Client: The target is a transcriptional regulator from Cyanophyceae, or possibly one domain of it: MTLTFNSDIYSQLLSQHQPRIIKTEEKNEKFLETVEELLSRSNLTPEEDALLELLVKLIEDFEDKHYQLNSSTPFARLMEARSLEQADLVEILGYSDEIVTKT

The starting minibinder is: SKDNSRRLIKIFILTYERSKGDDERIKKFLKILKEKIKNGKLKEVPEEIAEEAEELLKSDDENFEEKVEELMKKLKEVKKKLEKQ

A model of the two together, with the target as the first chain:
């Protein structure tokens, strides 16, 4: 596809979606929904592709920062880790139990 | 296109993690994932993953969440291979 980038169209997309650094789960969910809708399309215009790239980067930044920082609670961490890093979490918890029994 | 594949794979994995317990949202991302693989937008992802996603969408299997987790493990392996490049 040889469509050229139209800055007026891109400006309208920016005004509509107002991409910003994500600071809340609510905003993250809203941008995820927008990304999912854009991804559902067969093809994207250059302007839509630029918005998609921007939103994905903002979402990745939020997930990397808040997922790692907010994963300290044992219950929530255990439930999520069983899906992603179950082996690592179990090994860490096992060491903690062993240390407690030795002291 | 390769950059697009990396972005799409990351977002599918993030969507899955946020959608656990919400089968309707998982089904939305499975539809999108399947279509992107079939349309050649995710050439690095094996077509087997699209076929598995389609089978999950067609059946109301009691093991839906377990089977989706197995599918996502395959997608995470593809992500690891792409990140090493």
């Amino acid at each position: 596809m040889t469509l050229t980038f139209n800055s007026d169209i891109y400006s309208q997309l920016l005004s509509q979606h107002q991409p910003r650094i994500i600071k809340t789960e609510e905003k993250n969910e809203k941008f995820l929904e927008t990304v999912e809708e854009l991804l559902s399309r067969s093809n994207l215009t250059p302007e839509e592709d630029a918005l998609l790239e921007l939103l994905v980067k903002l979402i990745e930044d939020f997930e990397d920062k808040h997922y790692q920082l907010n994963s300290s609670t044992p219950f929530a961490r255990l439930m999520e880790a069983r899906s992603l890093e179950q082996a690592d979490l179990v090994e860490i918890l096992g060491y903690s139990d062993e240390i407690v029994t030795k002291t | 296109s390769k950059d697009n594949s990396r972005r799409l794979i990351k977002i599918f994995i993030l969507t899955y993690e946020r959608s656990k317990g919400d089968d309707e949202r998982i089904k939305k991302f499975l539809k999108i994932l399947k279509e992107k693989i079939k349309n050649g937008k995710l050439k690095e992802v094996p077509e087997e993953i699209a076929e598995e996603a389609e089978e999950l969408l067609k059946s109301d299997d009691e093991n839906f969440e377990e089977k989706v987790e197995e599918l996502m493990k395959k997608l995470k392996e593809v992500k690891k291979k792409l990140e090493k490049q």

Consultant: All structures and outcomes here come from computation, not from experiment.

Client: The first trial is D3E, in the binder's first helix. The starting design has no reliable pose, so Asp3 has no known partners. Does it help or hurt?

Consultant: Neither, by prediction. The slightly longer acid leaves the pose unresolved, and the starting design remains the reference.

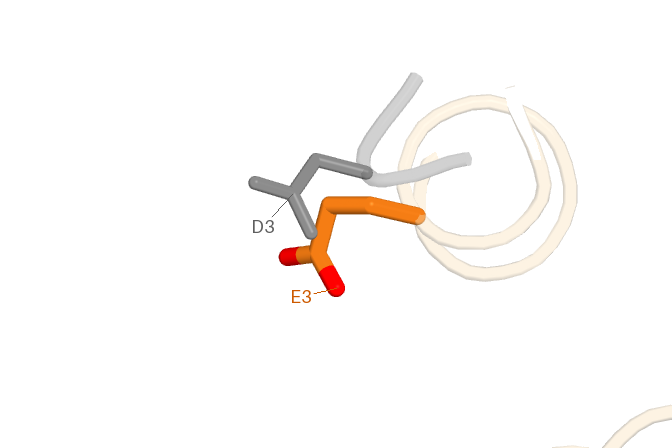
D3E, with no target residue near enough to draw; close-ups show old side chains in gray, new ones in orange and target residues in blue. Throughout, dashed lines are the polar contacts of just the one model drawn; only those that persist from model to model count as bonds in the text.

Client: Is K36N, replacing the binder's equally unplaced Lys36 in helix 2, an upgrade or a downgrade?

Consultant: A large predicted upgrade, and the new reference. A defined pose appears, with Asn36 resting against target Leu39 and hydrogen-bonding to its backbone. A short amide may suit that close approach.

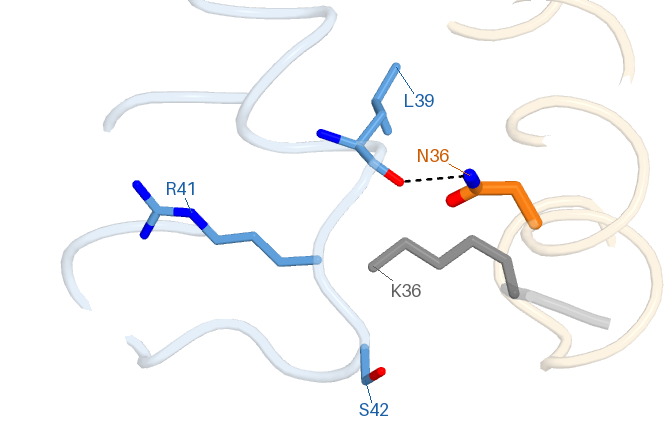
K36N beside target Leu39, Arg41 and Ser42.

Client: Tighter or looser after N4H, L14P and K28Y? Binder Asn4 grazes target Glu53, Leu14 lies against target Leu32 and Glu63, and Lys28 has no lasting partner.

Consultant: Much looser in the model, with no dependable pose. Proline can disrupt a helix, but no single mutation can be blamed.

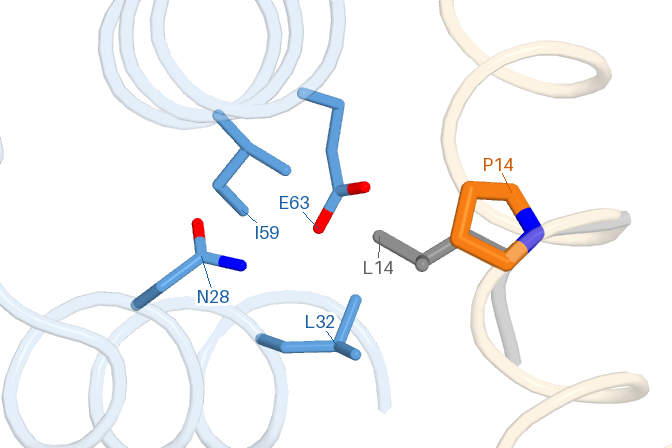
L14P overlaid on the reference pose, near target Leu32, Ile59 and Glu63.

Client: With only L14P, at that same Leu32 and Glu63 contact, would the binder hold on more firmly?

Consultant: No, less firmly, the prediction says. Pro14 keeps target Glu63 but loses Leu32, so reduced hydrophobic contact may be the cost in this setting.

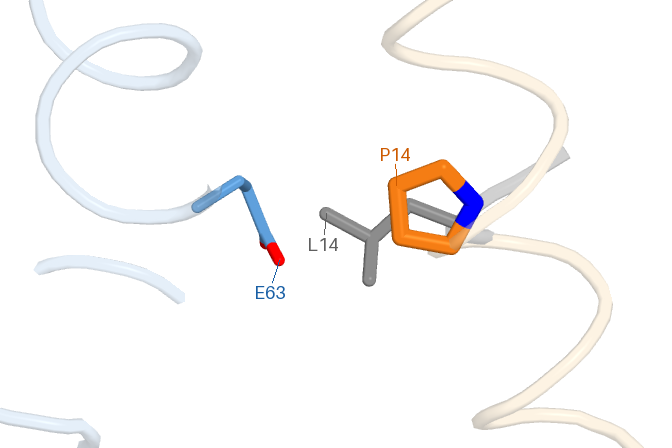
L14P near target Glu63, with the old binder overlaid on the new pose.

Client: Next come R7M, R25N and E35D. Binder Arg7 lies along target Val56, Lys57 and Glu60, forming a salt bridge with Glu60 despite Lys57's like charge. Arg25 and Glu35 make no steady contact. Does this variant bind less well?

Consultant: Yes, it is predicted to bind far less well, and no clear pose survives. Losing the salt bridge is a plausible cause, though the other mutations could contribute.

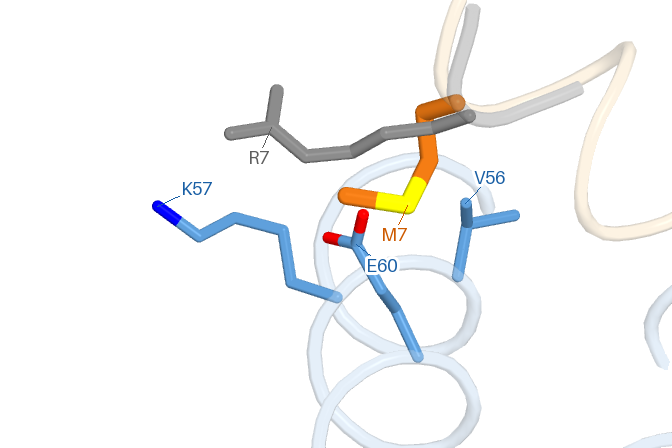
R7M overlaid on the reference pose, near target Val56, Lys57 and Glu60.

Client: Do N4H, L14P and T15M help or hurt? Binder Asn4 and Leu14 sit as before, and Thr15 touches and hydrogen-bonds to target Glu36.

Consultant: They help greatly in the prediction, and this becomes the reference. His4 settles against target Leu52 and Glu53, Pro14 touches both Leu32 and Glu63, and Met15 meets Glu36 without the hydrogen bond. Binder Ile11 loses target Leu32. Since proline alone hurt, the gain probably comes from the larger histidine, the methionine or the combination.

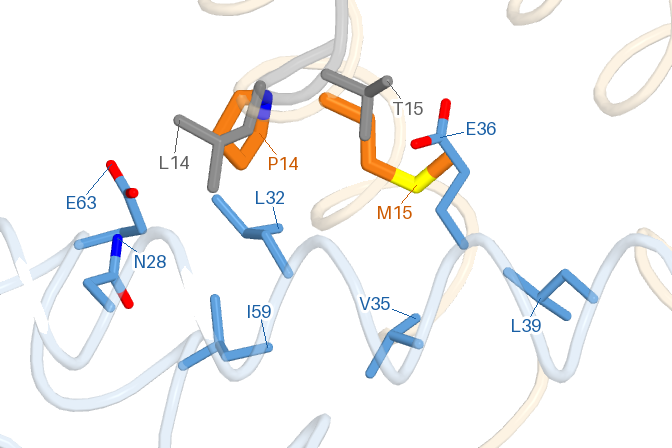
L14P and T15M among target Leu32, Val35, Glu36, Leu39 and Glu63.

Client: Are H4L, R18F and N36K an upgrade or a downgrade? Binder His4 and Asn36 have the contacts just described, and Arg18 rests on target Glu29 and Leu32.

Consultant: A predicted downgrade. Leu4 only brushes target Val56, Phe18 trades Leu32 for Glu33, and binder Lys10 loses its salt bridge to target Asp64. Lys36 keeps the backbone bond to Leu39, so that bond alone cannot explain asparagine's earlier advantage.

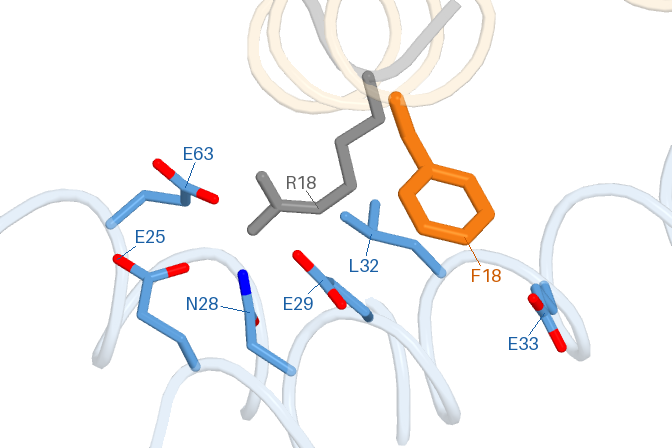
R18F near target Glu29, Leu32 and Glu33.

Client: Tighter or looser after K41E? This binder loop lysine just skims target Leu39, Leu44 and Asp49.

Consultant: Far looser, as modelled. Glu41 finds no stable partner, and binder His4 slips off target Glu53. Repulsion from Asp49 is a likely reason: charge can matter even where contact is faint.

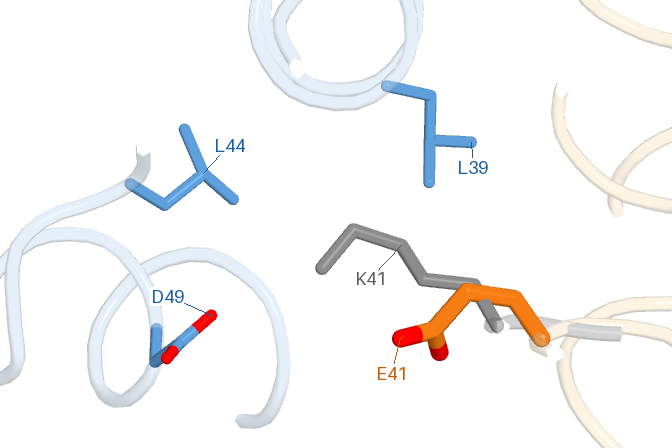
K41E near target Leu39, Leu44 and Asp49.

Client: Would R18W, replacing the arginine on target Glu29 and Leu32, give a firmer hold?

Consultant: No, a weaker one is expected. Trp18 keeps both and adds target Glu33 and Glu36, while binder Ile11 reaches target Val35 and Lys28 pairs with Glu36. But Lys10 loses its Asp64 bridge, and Arg7 and Asn36 lose packing on Glu60 and Leu39, respectively. A bulky neutral ring may suit this acidic patch less well than arginine.

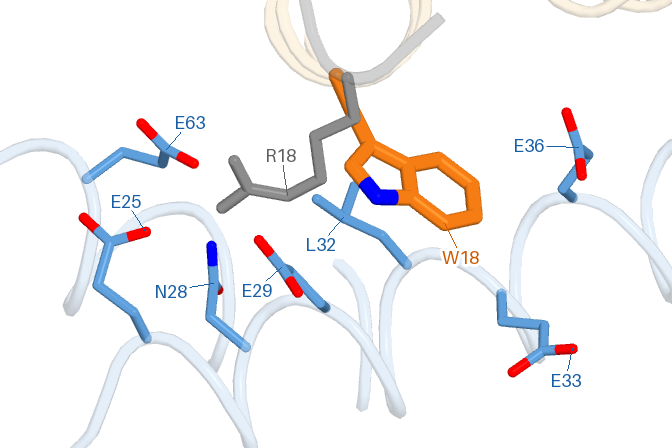
R18W near target Glu29, Leu32, Glu33 and Glu36.

Client: Do R7L, K10F and P14V weaken binding? Binder Arg7 bridges to target Glu60, Lys10 to Glu60 and Asp64, and Pro14 touches Leu32 and Glu63.

Consultant: No, predicted binding is about the same, and the reference stays. The pose shifts: Leu7 lies along target Val56, Lys57 and Glu60, Phe10 on Glu60 and Glu63, and Val14 on Leu32. Binder Arg6 now pairs with Glu60, while His4, Leu8 and Asn36 shed contacts. The replacement bridge and nonpolar packing may offset the losses.

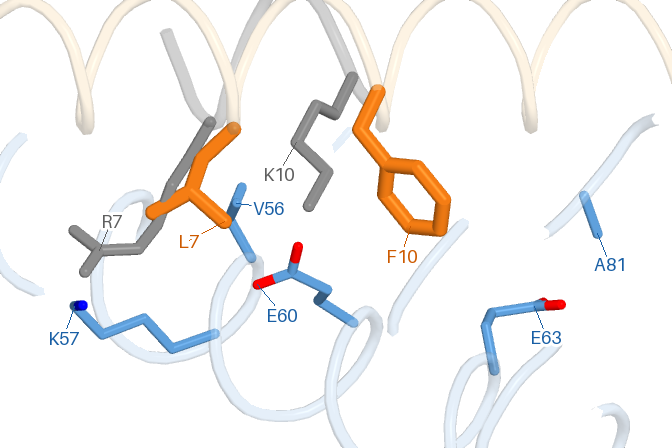
R7L and K10F near target Val56, Lys57, Glu60 and Glu63, with the old binder overlaid on the new pose.

Client: Do H4N, P14F and N36I help or hurt? The old residues meet target Leu52 and Glu53, Leu32 and Glu63, and Leu39, respectively.

Consultant: They hurt badly in the model, leaving no trustworthy pose. With all these contact sites altered together, the cause is unclear.

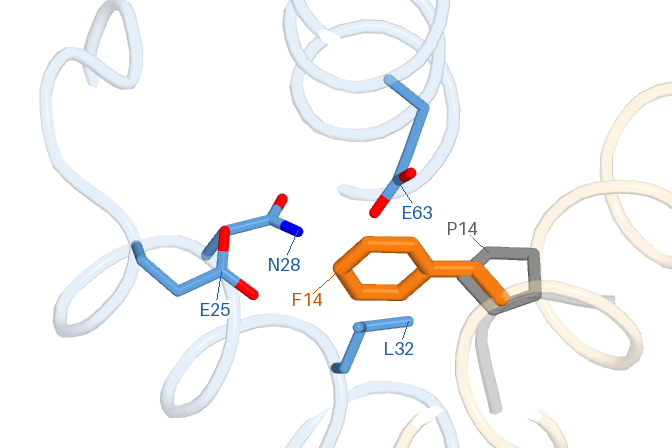
P14F overlaid on the reference pose, near target Leu32 and Glu63.

Client: R7K keeps the charge of the arginine spanning target Val56, Lys57 and Glu60. Upgrade or downgrade?

Consultant: A computed downgrade. Lys7 merely grazes Val56 and forms no bridge; binder His4 also loses target Glu53, and Lys10 loses Asp64. Charge alone seems insufficient, and arginine's reach and broad tip probably matter.

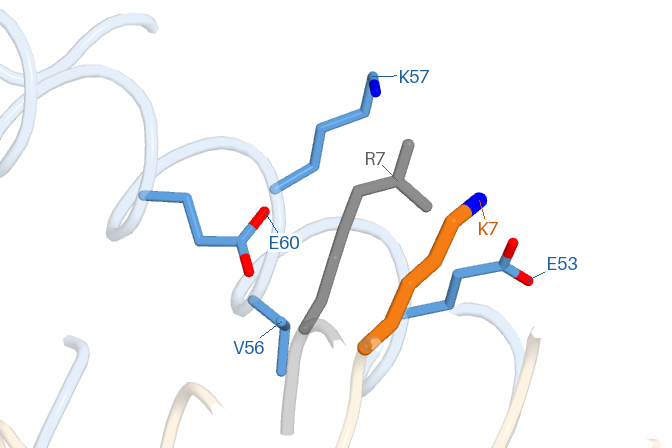
R7K near target Val56, Lys57 and Glu60.

Client: Tighter or looser after I32R? Binder Ile32, in helix 2, nestles against target Glu36, Leu39 and Ser40.

Consultant: Much looser, by prediction. Arg32 forms salt bridges with target Glu29 and Glu36 and touches Leu32, but the pose moves. Binder Met15 and Arg18 gain contacts, while Phe12 leaves target Leu39, Arg7 leaves Lys57 and Lys10 loses Asp64. The new bridges apparently cannot replace a compact hydrophobic fit.

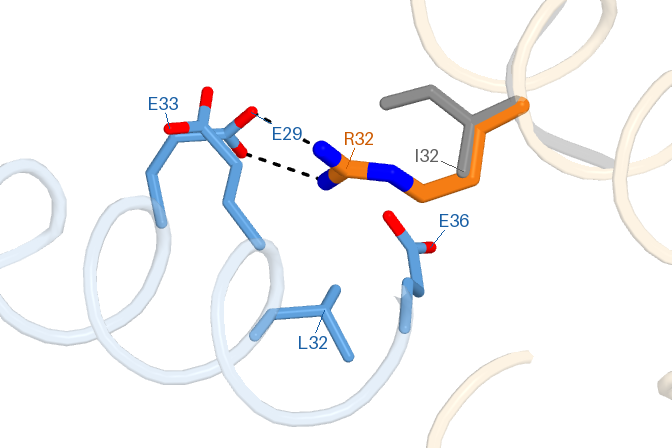
I32R near target Glu29, Leu32 and Glu36, with the old binder overlaid on the new pose.

Client: Would R18Y, N36Y and K41R hold more firmly? Binder Arg18 rests on target Glu29 and Leu32, Asn36 bonds to Leu39, and Lys41 skims the Asp49 area.

Consultant: No, far less firmly in the model. Tyr18 keeps its neighbors and Arg41 bridges to Asp49, but Tyr36 lacks the backbone bond. Binder Leu8 also loses target Leu39, and Arg7 loses Lys57. Disturbance around Leu39 may contribute.

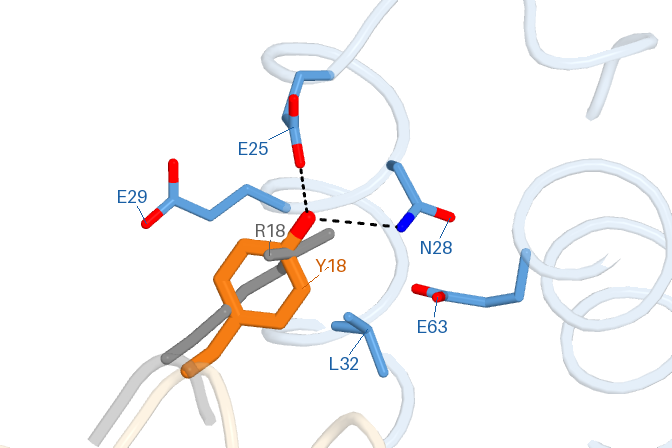
R18Y near target Glu29 and Leu32.

Client: Does a variant with L8R, N36K and E69K bind less well? Binder Leu8 and Asn36 both touch target Leu39, while Glu69, in helix 4, has no steady partner.

Consultant: Yes, the predicted loss is large. Arg8 leaves Leu39 for a bridge with target Asp49, Lys36 moves its hydrogen bond to target Arg41's backbone, and Lys69 stays unengaged. Binder His4 and Arg7 lose contacts too. Giving up hydrophobic cover on Leu39 is one possible cause.

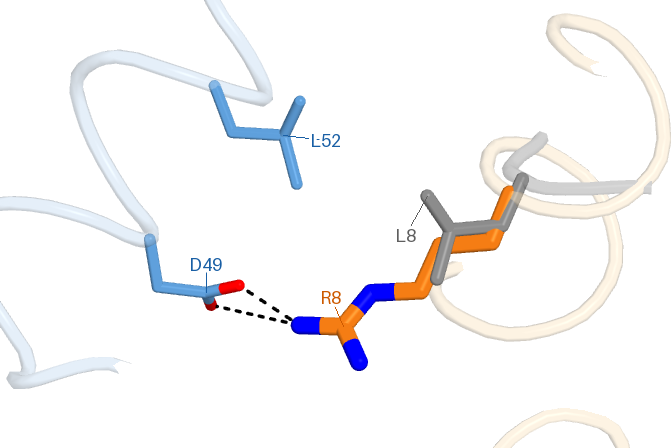
L8R near target Asp49 and Leu52, with the old binder overlaid on the new pose.

Client: Do I11L, R18K and N36S help or hurt? Binder Ile11 sits on target Val56 and Ile59, Arg18 on Glu29 and Leu32, and Asn36 on Leu39.

Consultant: They hurt greatly, as computed. Leu11 keeps its partners, but Lys18 and Ser36 hardly reach theirs. Binder Pro14 loses its contacts, although Lys41 gains target Leu39. The shorter side chains may leave gaps.

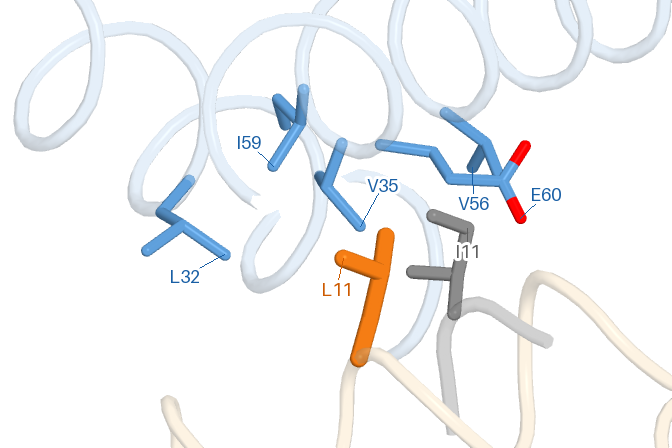
I11L near target Val56 and Ile59.

Client: Which design is best overall?

Consultant: The one carrying N4H, L14P, T15M and K36N, predicted to bind far better than the start, with a well-defined interface: SKDHSRRLIKIFIPMYERSKGDDERIKKFLKILKENIKNGKLKEVPEEIAEEAEELLKSDDENFEEKVEELMKKLKEVKKKLEKQ

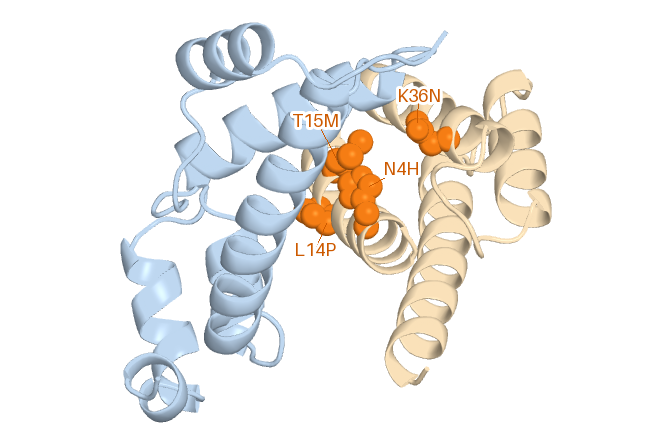
The final complex, with the target pale blue, the binder pale orange and side chains that differ from the start as orange spheres.

Client: What does this target want from a binder?

Consultant: The predictions favor hydrophobic packing flanked by positive charge. Binder Leu8, Phe12 and Ile32 cover target Leu39, and Asn36 bonds to its backbone. Ile11 sits on target Val56 and Ile59. His4, Pro14 and Met15 work as a set, though proline alone hurt.

They also favor arginine at binder position 7 by target Glu60, lysine at 10 by Glu60 and Asp64, and arginine at 18 by Glu29, although a shifted pose tolerates nonpolar residues at 7 and 10. They argue against lysine at 7, tryptophan at 18, an acid at 41, and trading the packing around Leu39 for new salt bridges.